# Nanobody design review: a cyanobacterial PIN domain protein

Target sequence: MDFFSKPYLIYADICCLNRPLDDLQQPRIKLEAEAMIFILEQCQQQKWTLVNSDSIEFEISRNSDSFKKEQLKTILSIATRYLDTNDRIETLASNLIEQGFKLNDAFHLAFSQIYHLDVFLTTDDRLLKKAKKFPNFITIKVENPVIWLMNILQEETDEAN

Starting nanobody (VHH): EVQLQASGGGLVQAGGSLRLSCAASGRTSRVYVMAWFRQAPGKEREFVTAIMLSLGLTSYTDSVKGRFTISRDNAKNTVYLEMNSLKPEDTAVYYCATSFNNYALRRGVPSSFDYWGQGTQVTVSS

Backbone model:
């Protein structure tokens, strides 16, 4: 059943990509995992586009958890786009680091923004709150996957009416 | 409330192949992990492989990597185990199991699984 009219370009951080593999005892974690499973299924069906990047691959290569690393590589095989770094990304990431963003987050934000993606998905509440404080630097939509999916479903319902 | 029916076991010579199937009935969910365990005589039940039904993610114990392949057919609520290059040490009763928690893909231990099938005997002659 096709509820959606737009082929979204989606960048997700490692925490989001891992969510389907997490222990689902906590209700919030379960909701986030279900949202990510739905999103990844849309990408598997090529209705939406998951992207991979130099920054995602670098972060995975440094992960000491061999099970997570193996499963993340499988999840990222769903991605049909790969984003290479460039000078504009490094410049924006450096500016974000100066504002106190963690190195990995700064690069993820820069990739998402410079390549004009539809959303950067993260489950990190601190990053979600911090990104809202820099609207002149950060123009990319930064959302929790549950919240983003709920908003997209509401938009599709409103358009169908 | 999930019922599991495993089948496809038998006697085969070393180097041969078998295909096991496990059909689930009752309440099924796309968040279920389905797994194969095996138990040789006098040994504890051990993890063989698992698959996450929603995304198709898999895990394998090291001794079967490259020889065994788990797959799923969600329309039939069935998982399959293709066993190739069988060895006498693969001889065991093979049990399928399911879990409500995707974490069971990572923690392949019997306590992570909620429902179990009766098992099917696999015997590999030398």
């Amino acid at each position: 059943m096709d509820f959606f009219s737009k082929p979204y370009l989606i960048y997700a951080d490692i925490c989001c990509l891992n969510r389907p593999l997490d222990d689902l005892q906590q209700p919030r974690i379960k909701l986030e995992a279900e949202a990510m499973i739905f999103i990844l299924e849309q990408c598997q069906q090529q209705k939406w586009t998951l992207v991979n990047s130099d920054s995602i691959e670098f972060e995975i290569s440094r992960n000491s958890d061999s099970f997570k690393k193996e499963q993340l590589k499988t999840i990222l095989s769903i991605a049909t786009r790969y984003l290479d770094t460039n000078d504009r990304i490094e410049t924006l990431a450096s500016n974000l680091i100066e504002q106190g963003f963690k190195l990995n987050d700064a690069f993820h934000l820069a990739f998402s923004q410079i390549y004009h993606l539809d959303v950067f998905l993260t489950t990190d509440d601190r990053l979600l709150k911090k990104a809202k404080k820099f609207p002149n630097f950060i123009t990319i939509k930064v959302e929790n996957p549950v919240i983003w999916l709920m908003n997209i479903l509401q938009e599709e319902t409103d358009e169908a009416n | 409330e999930v019922q599991l029916q495993a089948s496809g076991g038998g006697l085969v010579q070393a180097g041969g192949s078998l295909r096991l199937s496990c059909a689930a009935s009752g309440r099924t969910s796309r968040v279920y992990v389905m797994a194969w365990f095996r138990q040789a005589p006098g040994k504890e039940r051990e993890f063989v492989t698992a698959i996450m039904l929603s995304l198709g993610l898999t895990s394998y114990t090291d001794s079967v990597k490259g020889r065994f392949t788990i797959s799923r057919d969600n329309a039939k609520n069935t998982v399959y185990l293709e066993m190739n290059s069988l060895k006498p040490e693969d001889t065991a009763v093979y049990y399928c199991a399911t879990s409500f928690n995707n974490y069971a893909l990572r923690r392949g231990v019997p306590s992570s699984f909620d429902y179990w099938g009766q098992g099917t005997q696999v015997t590999v002659s030398s």

The target was a PIN domain-containing protein from Cyanobacteriota, possibly a single domain of it. Its site combined hydrophobic helix residues, including Pro20, Ile37, Leu40, Phe67 and Ile75, with loops bearing the acidic Asp22, Asp23 and Asp65. The starting nanobody met this surface through CDR2 and CDR3.

All structures and binding outcomes here came from computation, not experiment. Each design applied two binder edits to the incumbent, the best design up to that point. Numbering is sequential along each chain, with no antibody scheme.

Design 1. N101Y and R106D changed CDR3. Asn101 had hydrogen-bonded to target Asp23 and the Leu24 backbone, while Arg106 had formed a salt bridge with target Asp65 and lain against Phe67. Predicted binding was much weaker, and the starting design stayed. No reliable pose emerged, but an aspartate facing Asp65 could have turned attraction into repulsion.

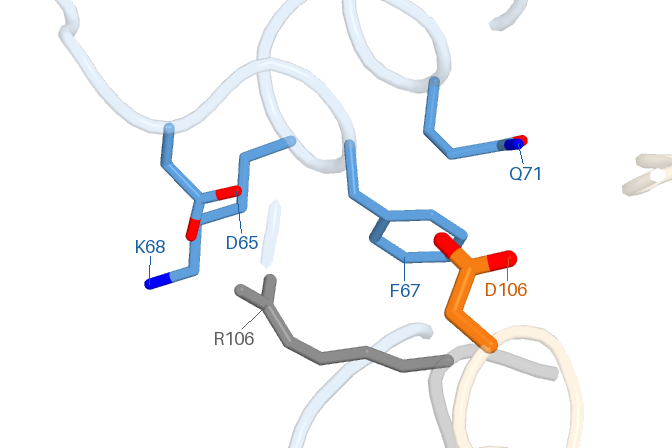
R106D overlaid on the earlier pose near target Asp65 and Phe67, with the old side chain gray, the new one orange and target residues blue. The close-ups each come from a single predicted structure, whose polar contacts are dashed; the text goes by what most predictions agree on, which may be fewer bonds.

Design 2. V31K altered a CDR1 residue with no consistent target contact, and R106I replaced the arginine beside target Asp65 and Phe67. The design scored far below the incumbent. Its placement was uncertain, although the missing salt bridge seemed the likelier cause, since isoleucine carries no charge.

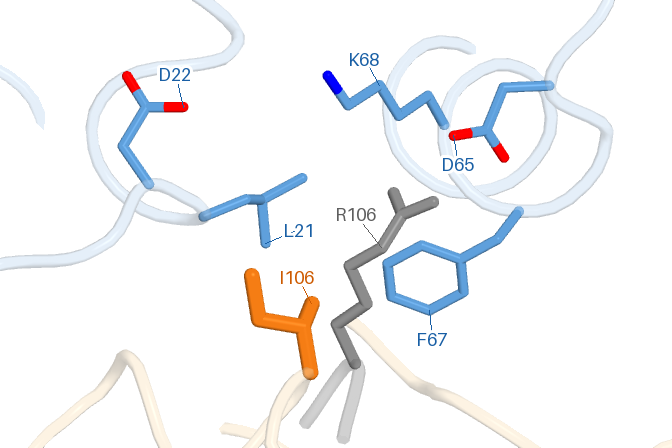
R106I with target Asp65, Phe67 and Lys68.

Design 3. In CDR2, S54N replaced a serine that grazed target Ile37, Glu41 and Gln44, and L57I a leucine resting on target Thr74 and Ile75. Predicted affinity was lower. Both new residues kept those contacts. Elsewhere, despite some added packing, the binder lost hydrogen bonds to target Gln71 and Asp23, and its Leu55 left target Pro20. Altered side-chain shapes may have nudged the loop.

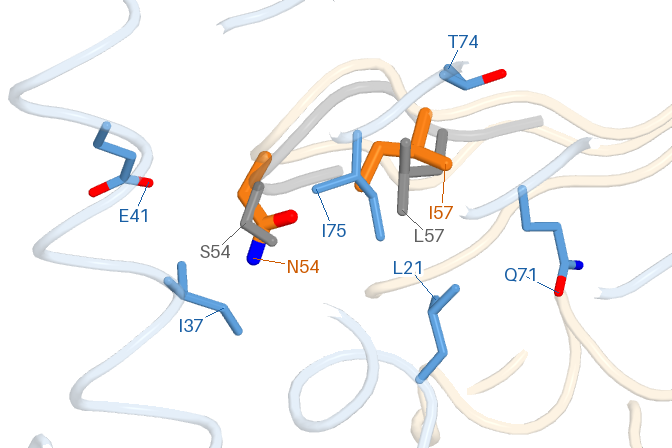
L57I and S54N with target Ile37, Glu41, Thr74 and Ile75.

Design 4. S59D changed a serine only loosely touching target Phe67 and Gln71, and Y103Q a tyrosine lying against target Asp22 and Asp23. Predicted binding was stronger, and both edits were carried forward. Asp59 packed against Phe67, while Gln103 hydrogen-bonded to the target backbone at Leu21 and Asp22 and still touched Asp23. Binder Asn102 also gained a bond to the Asp22 backbone, though Asn101 lost its bond to Asp23. A flexible amide probably suited this exposed backbone better than a ring.

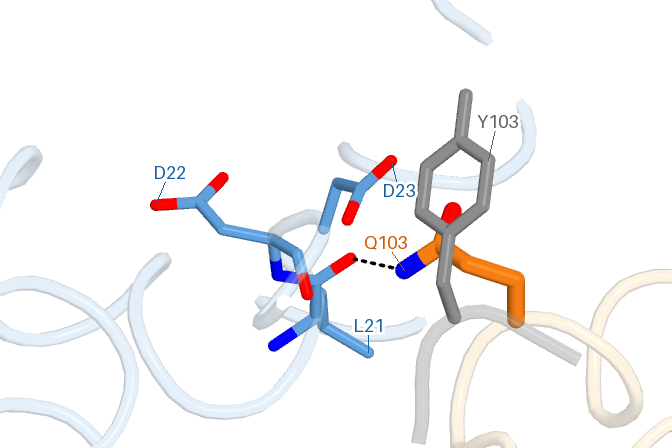
Y103Q with target Leu21, Asp22 and Asp23.

Design 5. L57H and L105W replaced two leucines, the first then touching target Leu21, Thr74 and Ile75, the second Phe67. The design was predicted to bind far more weakly. With no dependable pose, the cause stayed open: histidine may have been too polar for its patch, or tryptophan too bulky.

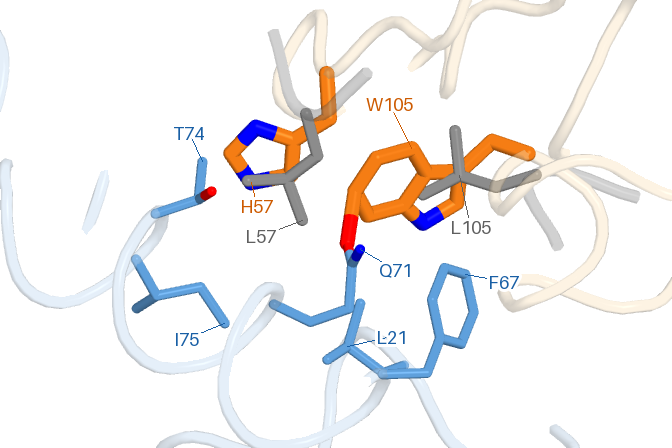
L57H and L105W with target Leu21, Phe67, Thr74 and Ile75.

Design 6. N102L replaced an asparagine that bonded to the target backbone at Pro20 and Asp22 and touched Leu24. R106W replaced the partner of target Asp65 and Phe67. Predicted affinity was much lower. The binder could not be placed with confidence, plausibly because leucine's side chain cannot hydrogen-bond and tryptophan cannot form a salt bridge.

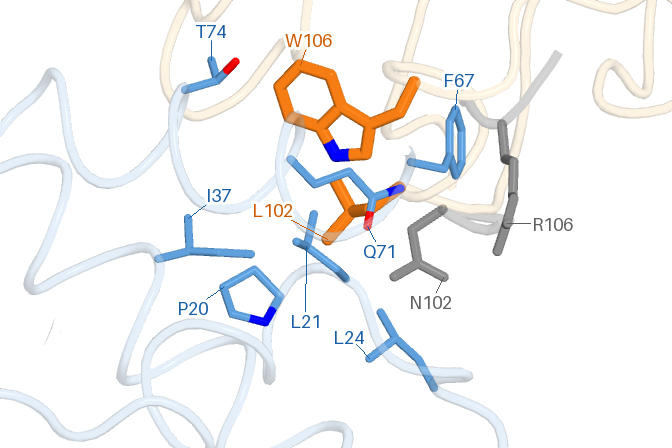
N102L and R106W with target Pro20, Leu24 and Phe67.

Design 7. S54A changed the serine skimming target Ile37, Glu41 and Gln44, and D59T the aspartate against target Phe67. This design scored above the incumbent and replaced it. Ala54 now packed against Ile37, which binder Met52 ceased to do, and Thr59 kept the Phe67 contact. Less polar side chains likely suited these hydrophobic partners, though neither edit was tested alone.

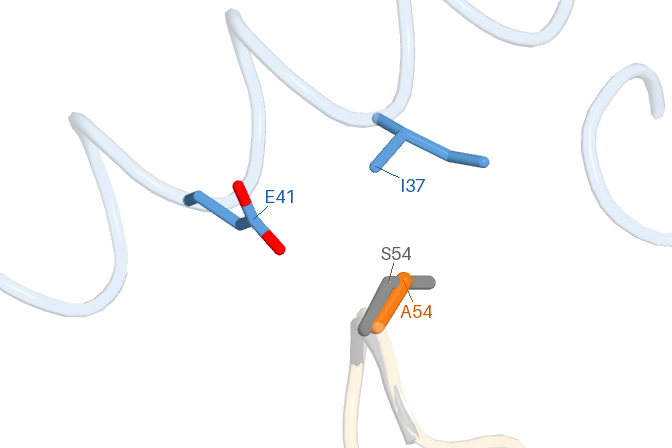
S54A with target Ile37 and Glu41.

Design 8. L55E replaced a leucine that nestled against target Pro20 and Leu40 and bonded through its backbone to Gln44. R106K exchanged the arginine at target Asp65 and Phe67 for another cation. Predicted binding was far weaker, and no trustworthy pose resulted. Burying glutamate in a hydrophobic patch could have been enough, leaving lysine's own effect unknown.

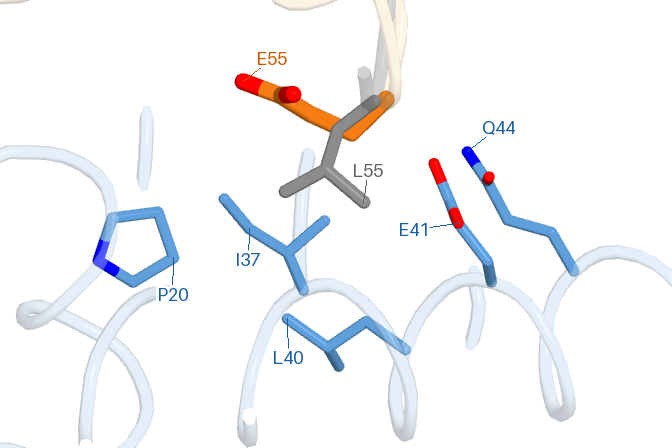
L55E overlaid on the earlier pose, with target Pro20, Leu40 and Glu41.

Design 9. L57D and L105I changed the leucines contacting target Thr74 and Ile75, and Phe67, respectively. The pair scored far below the incumbent. Contacts could not be assigned, but stripping water from an aspartate beside Ile75 would probably have been costly.

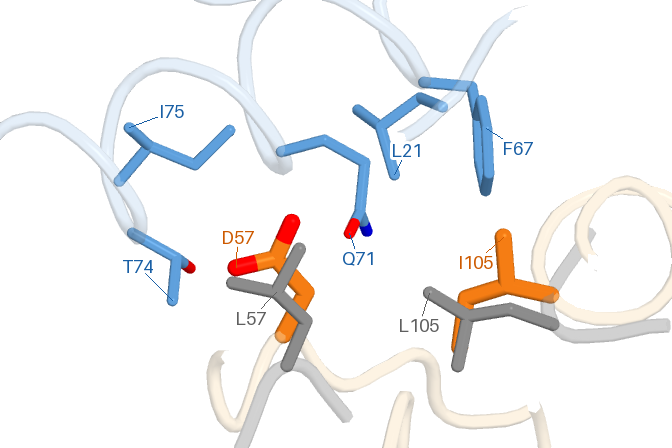
L57D and L105I with target Phe67, Thr74 and Ile75.

Design 10. L55V shortened the side chain on target Pro20 and Leu40, while L57Y enlarged the one on Thr74 and Ile75. Predicted affinity fell sharply. Val55 kept its backbone bond to target Gln44 and touched Ile37, Leu40 and Ile75. Tyr57 bonded to the target's Leu17 backbone and reached Pro20, Leu21, Gln71 and Ile75, while binder Ala54 lost Ile37. These plentiful contacts did not explain the drop.

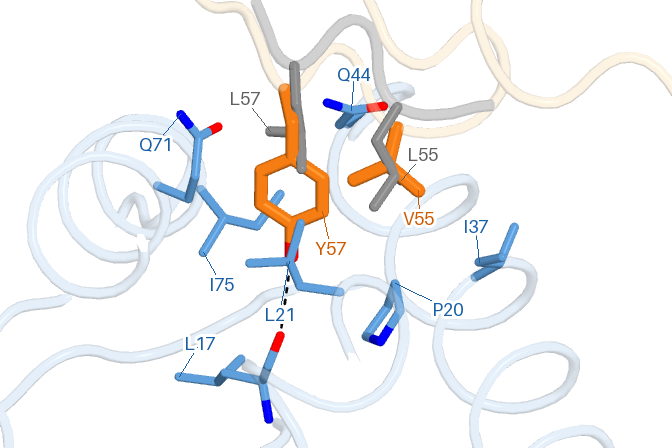
L57Y and L55V with target Leu17, Pro20, Ile37 and Ile75.

Design 11. L55F replaced the leucine at target Pro20, Leu40 and Gln44, and T58L a threonine whose backbone bonded to target Gln71. The result was predicted to bind much more weakly. Leu58 retained its bond. Phe55 spread across target Pro20, Ile37, Leu40 and Glu41 but lost the bond to Gln44, suggesting that the ring displaced the loop backbone.

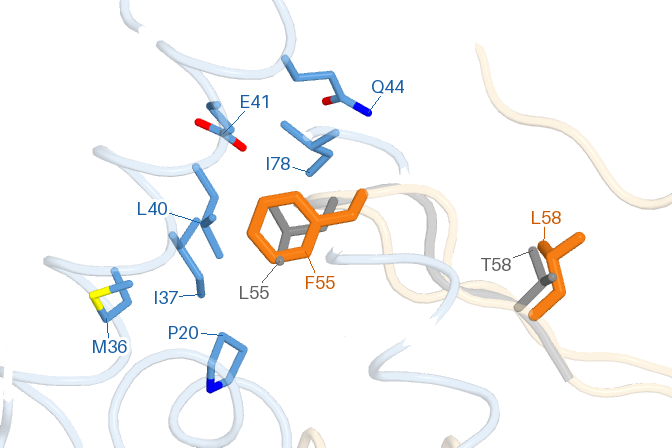
L55F and T58L with target Pro20, Ile37, Leu40 and Gln44.

Design 12. L105K and R106T changed two neighbors on target Phe67, the second also paired with Asp65. Predicted binding was much weaker. The pose was unresolved; a charge in place of leucine and the loss of the salt bridge could both have contributed.

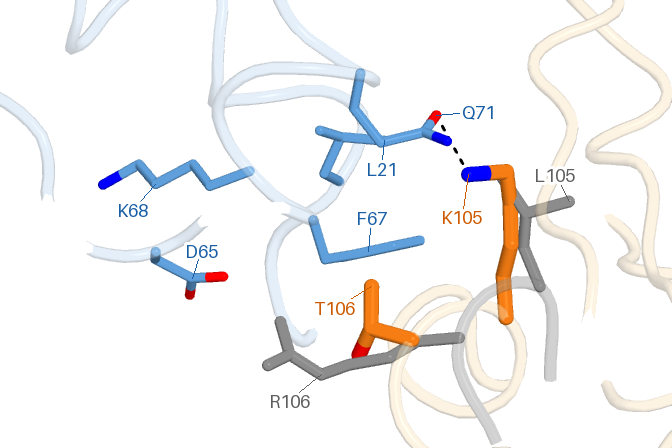
R106T and L105K with target Asp65, Phe67 and Lys68.

Design 13. L57T replaced the leucine on target Thr74 and Ile75. Q103Y restored tyrosine where glutamine had bonded to the target's Leu21 and Asp22 backbone. The design scored far below the incumbent. Thr57 bonded to target Gln71 and kept Thr74 but lost Ile75. Tyr103 lay against Asp22 and Asp23 without the backbone bonds, and binder Asn102 lost its bond to Asp22. This mirrored design 4 and supported a preference for glutamine, without isolating it.

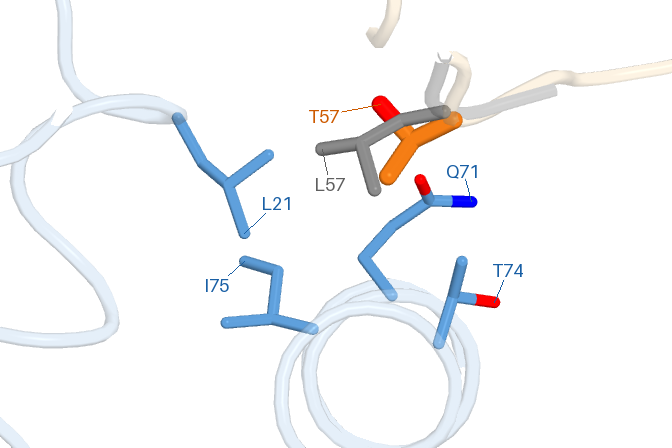
L57T with target Gln71, Thr74 and Ile75.

Design 14. L55E and L105I replaced the leucine at target Pro20 and Leu40 and the one at Phe67. Predicted affinity was far lower, with no convincing pose. Binder Arg106 was intact this time, which strengthened the suspicion from design 8 that glutamate suited position 55 poorly, although L105I may have shared the cost.

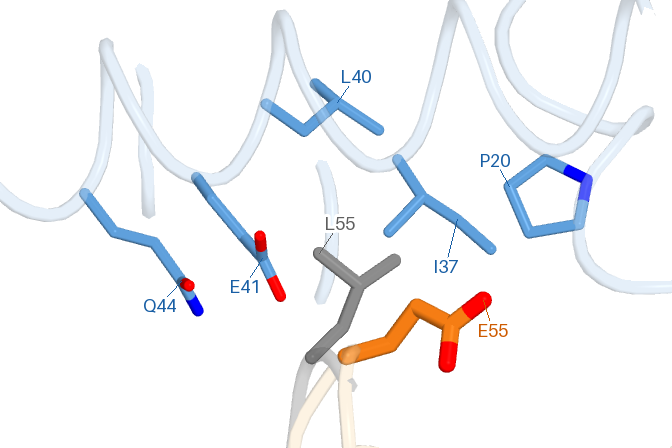
L55E superimposed on the earlier pose, with target Pro20, Leu40 and Gln44.

Design 15. R106L replaced the arginine engaging target Asp65 and Phe67, and F113A a CDR3 residue without lasting target contact. Predicted binding weakened greatly. Leu106 only brushed target Leu21 and Phe67, and binder Arg107 took over the salt bridge. Hydrogen bonds from binder Thr58 and Asn102 to target Gln71 and Asp22 disappeared, and binder Arg30 approached the like-charged target Lys30. The binder apparently shifted, perhaps also because Phe113 had supported the loop.

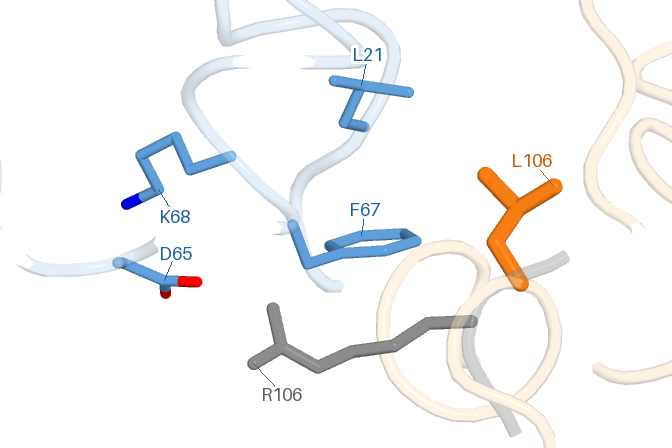
R106L with target Leu21, Asp65 and Phe67.

Design 16. A54L enlarged the residue on target Ile37, and L105M changed the leucine on target Phe67. The design scored below the incumbent. Leu54 kept Ile37, and Met105 touched both Phe67 and Gln71, but binder Tyr32 lost a hydrogen bond to target Glu34. Extra bulk at position 54 or greater flexibility at 105 may have disturbed the fit.

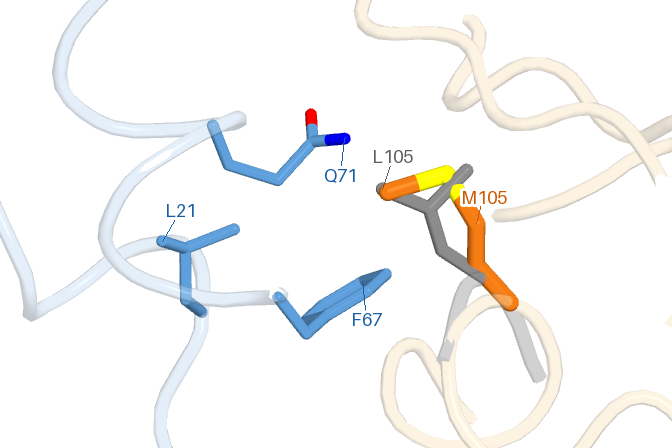
L105M with target Leu21, Phe67 and Gln71.

Design 7 was the best overall, differing from the start by S54A, S59T and Y103Q. It was predicted to bind far more tightly than the starting nanobody, and its interface was modelled with confidence.

Final sequence: EVQLQASGGGLVQAGGSLRLSCAASGRTSRVYVMAWFRQAPGKEREFVTAIMLALGLTTYTDSVKGRFTISRDNAKNTVYLEMNSLKPEDTAVYYCATSFNNQALRRGVPSSFDYWGQGTQVTVSS

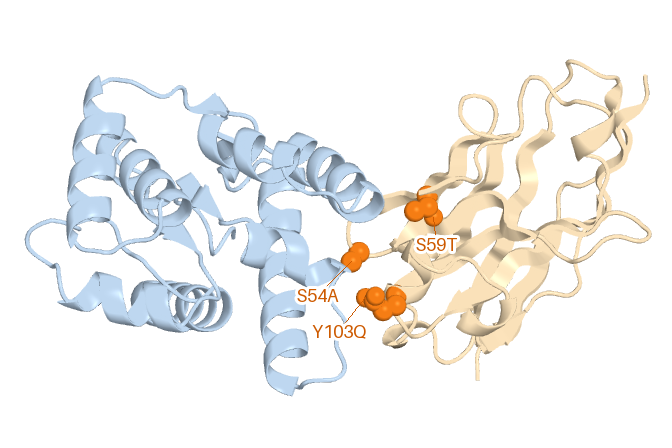
The final complex, with the target pale blue, the binder pale orange and side chains that differ from the start as orange spheres.

In CDR2, the predictions favored closely fitting aliphatic side chains: a small Ala54 against target Ile37, Leu55 on Pro20 and Leu40, and Leu57 on Thr74 and Ile75. Backbone bonds from binder positions 55 and 58 to target Gln44 and Gln71 accompanied these, with a neutral Thr59 beside Phe67. In CDR3, they favored the amides Asn102 and Gln103 along the target backbone from Pro20 to Asp22, Leu105 on Phe67, and Arg106 serving both Asp65 and Phe67. Binder Tyr32 added contacts with target Leu24 and Glu34.

The predictions argued against charged or polar replacements for the three leucines, against changing their size or branching, and against giving up Asn102 or Arg106. Because edits always came in pairs, these positional preferences remained inferences. Overall, they favored refining lightly engaged positions and bonding to exposed target backbone while leaving the leucines and the salt bridge intact.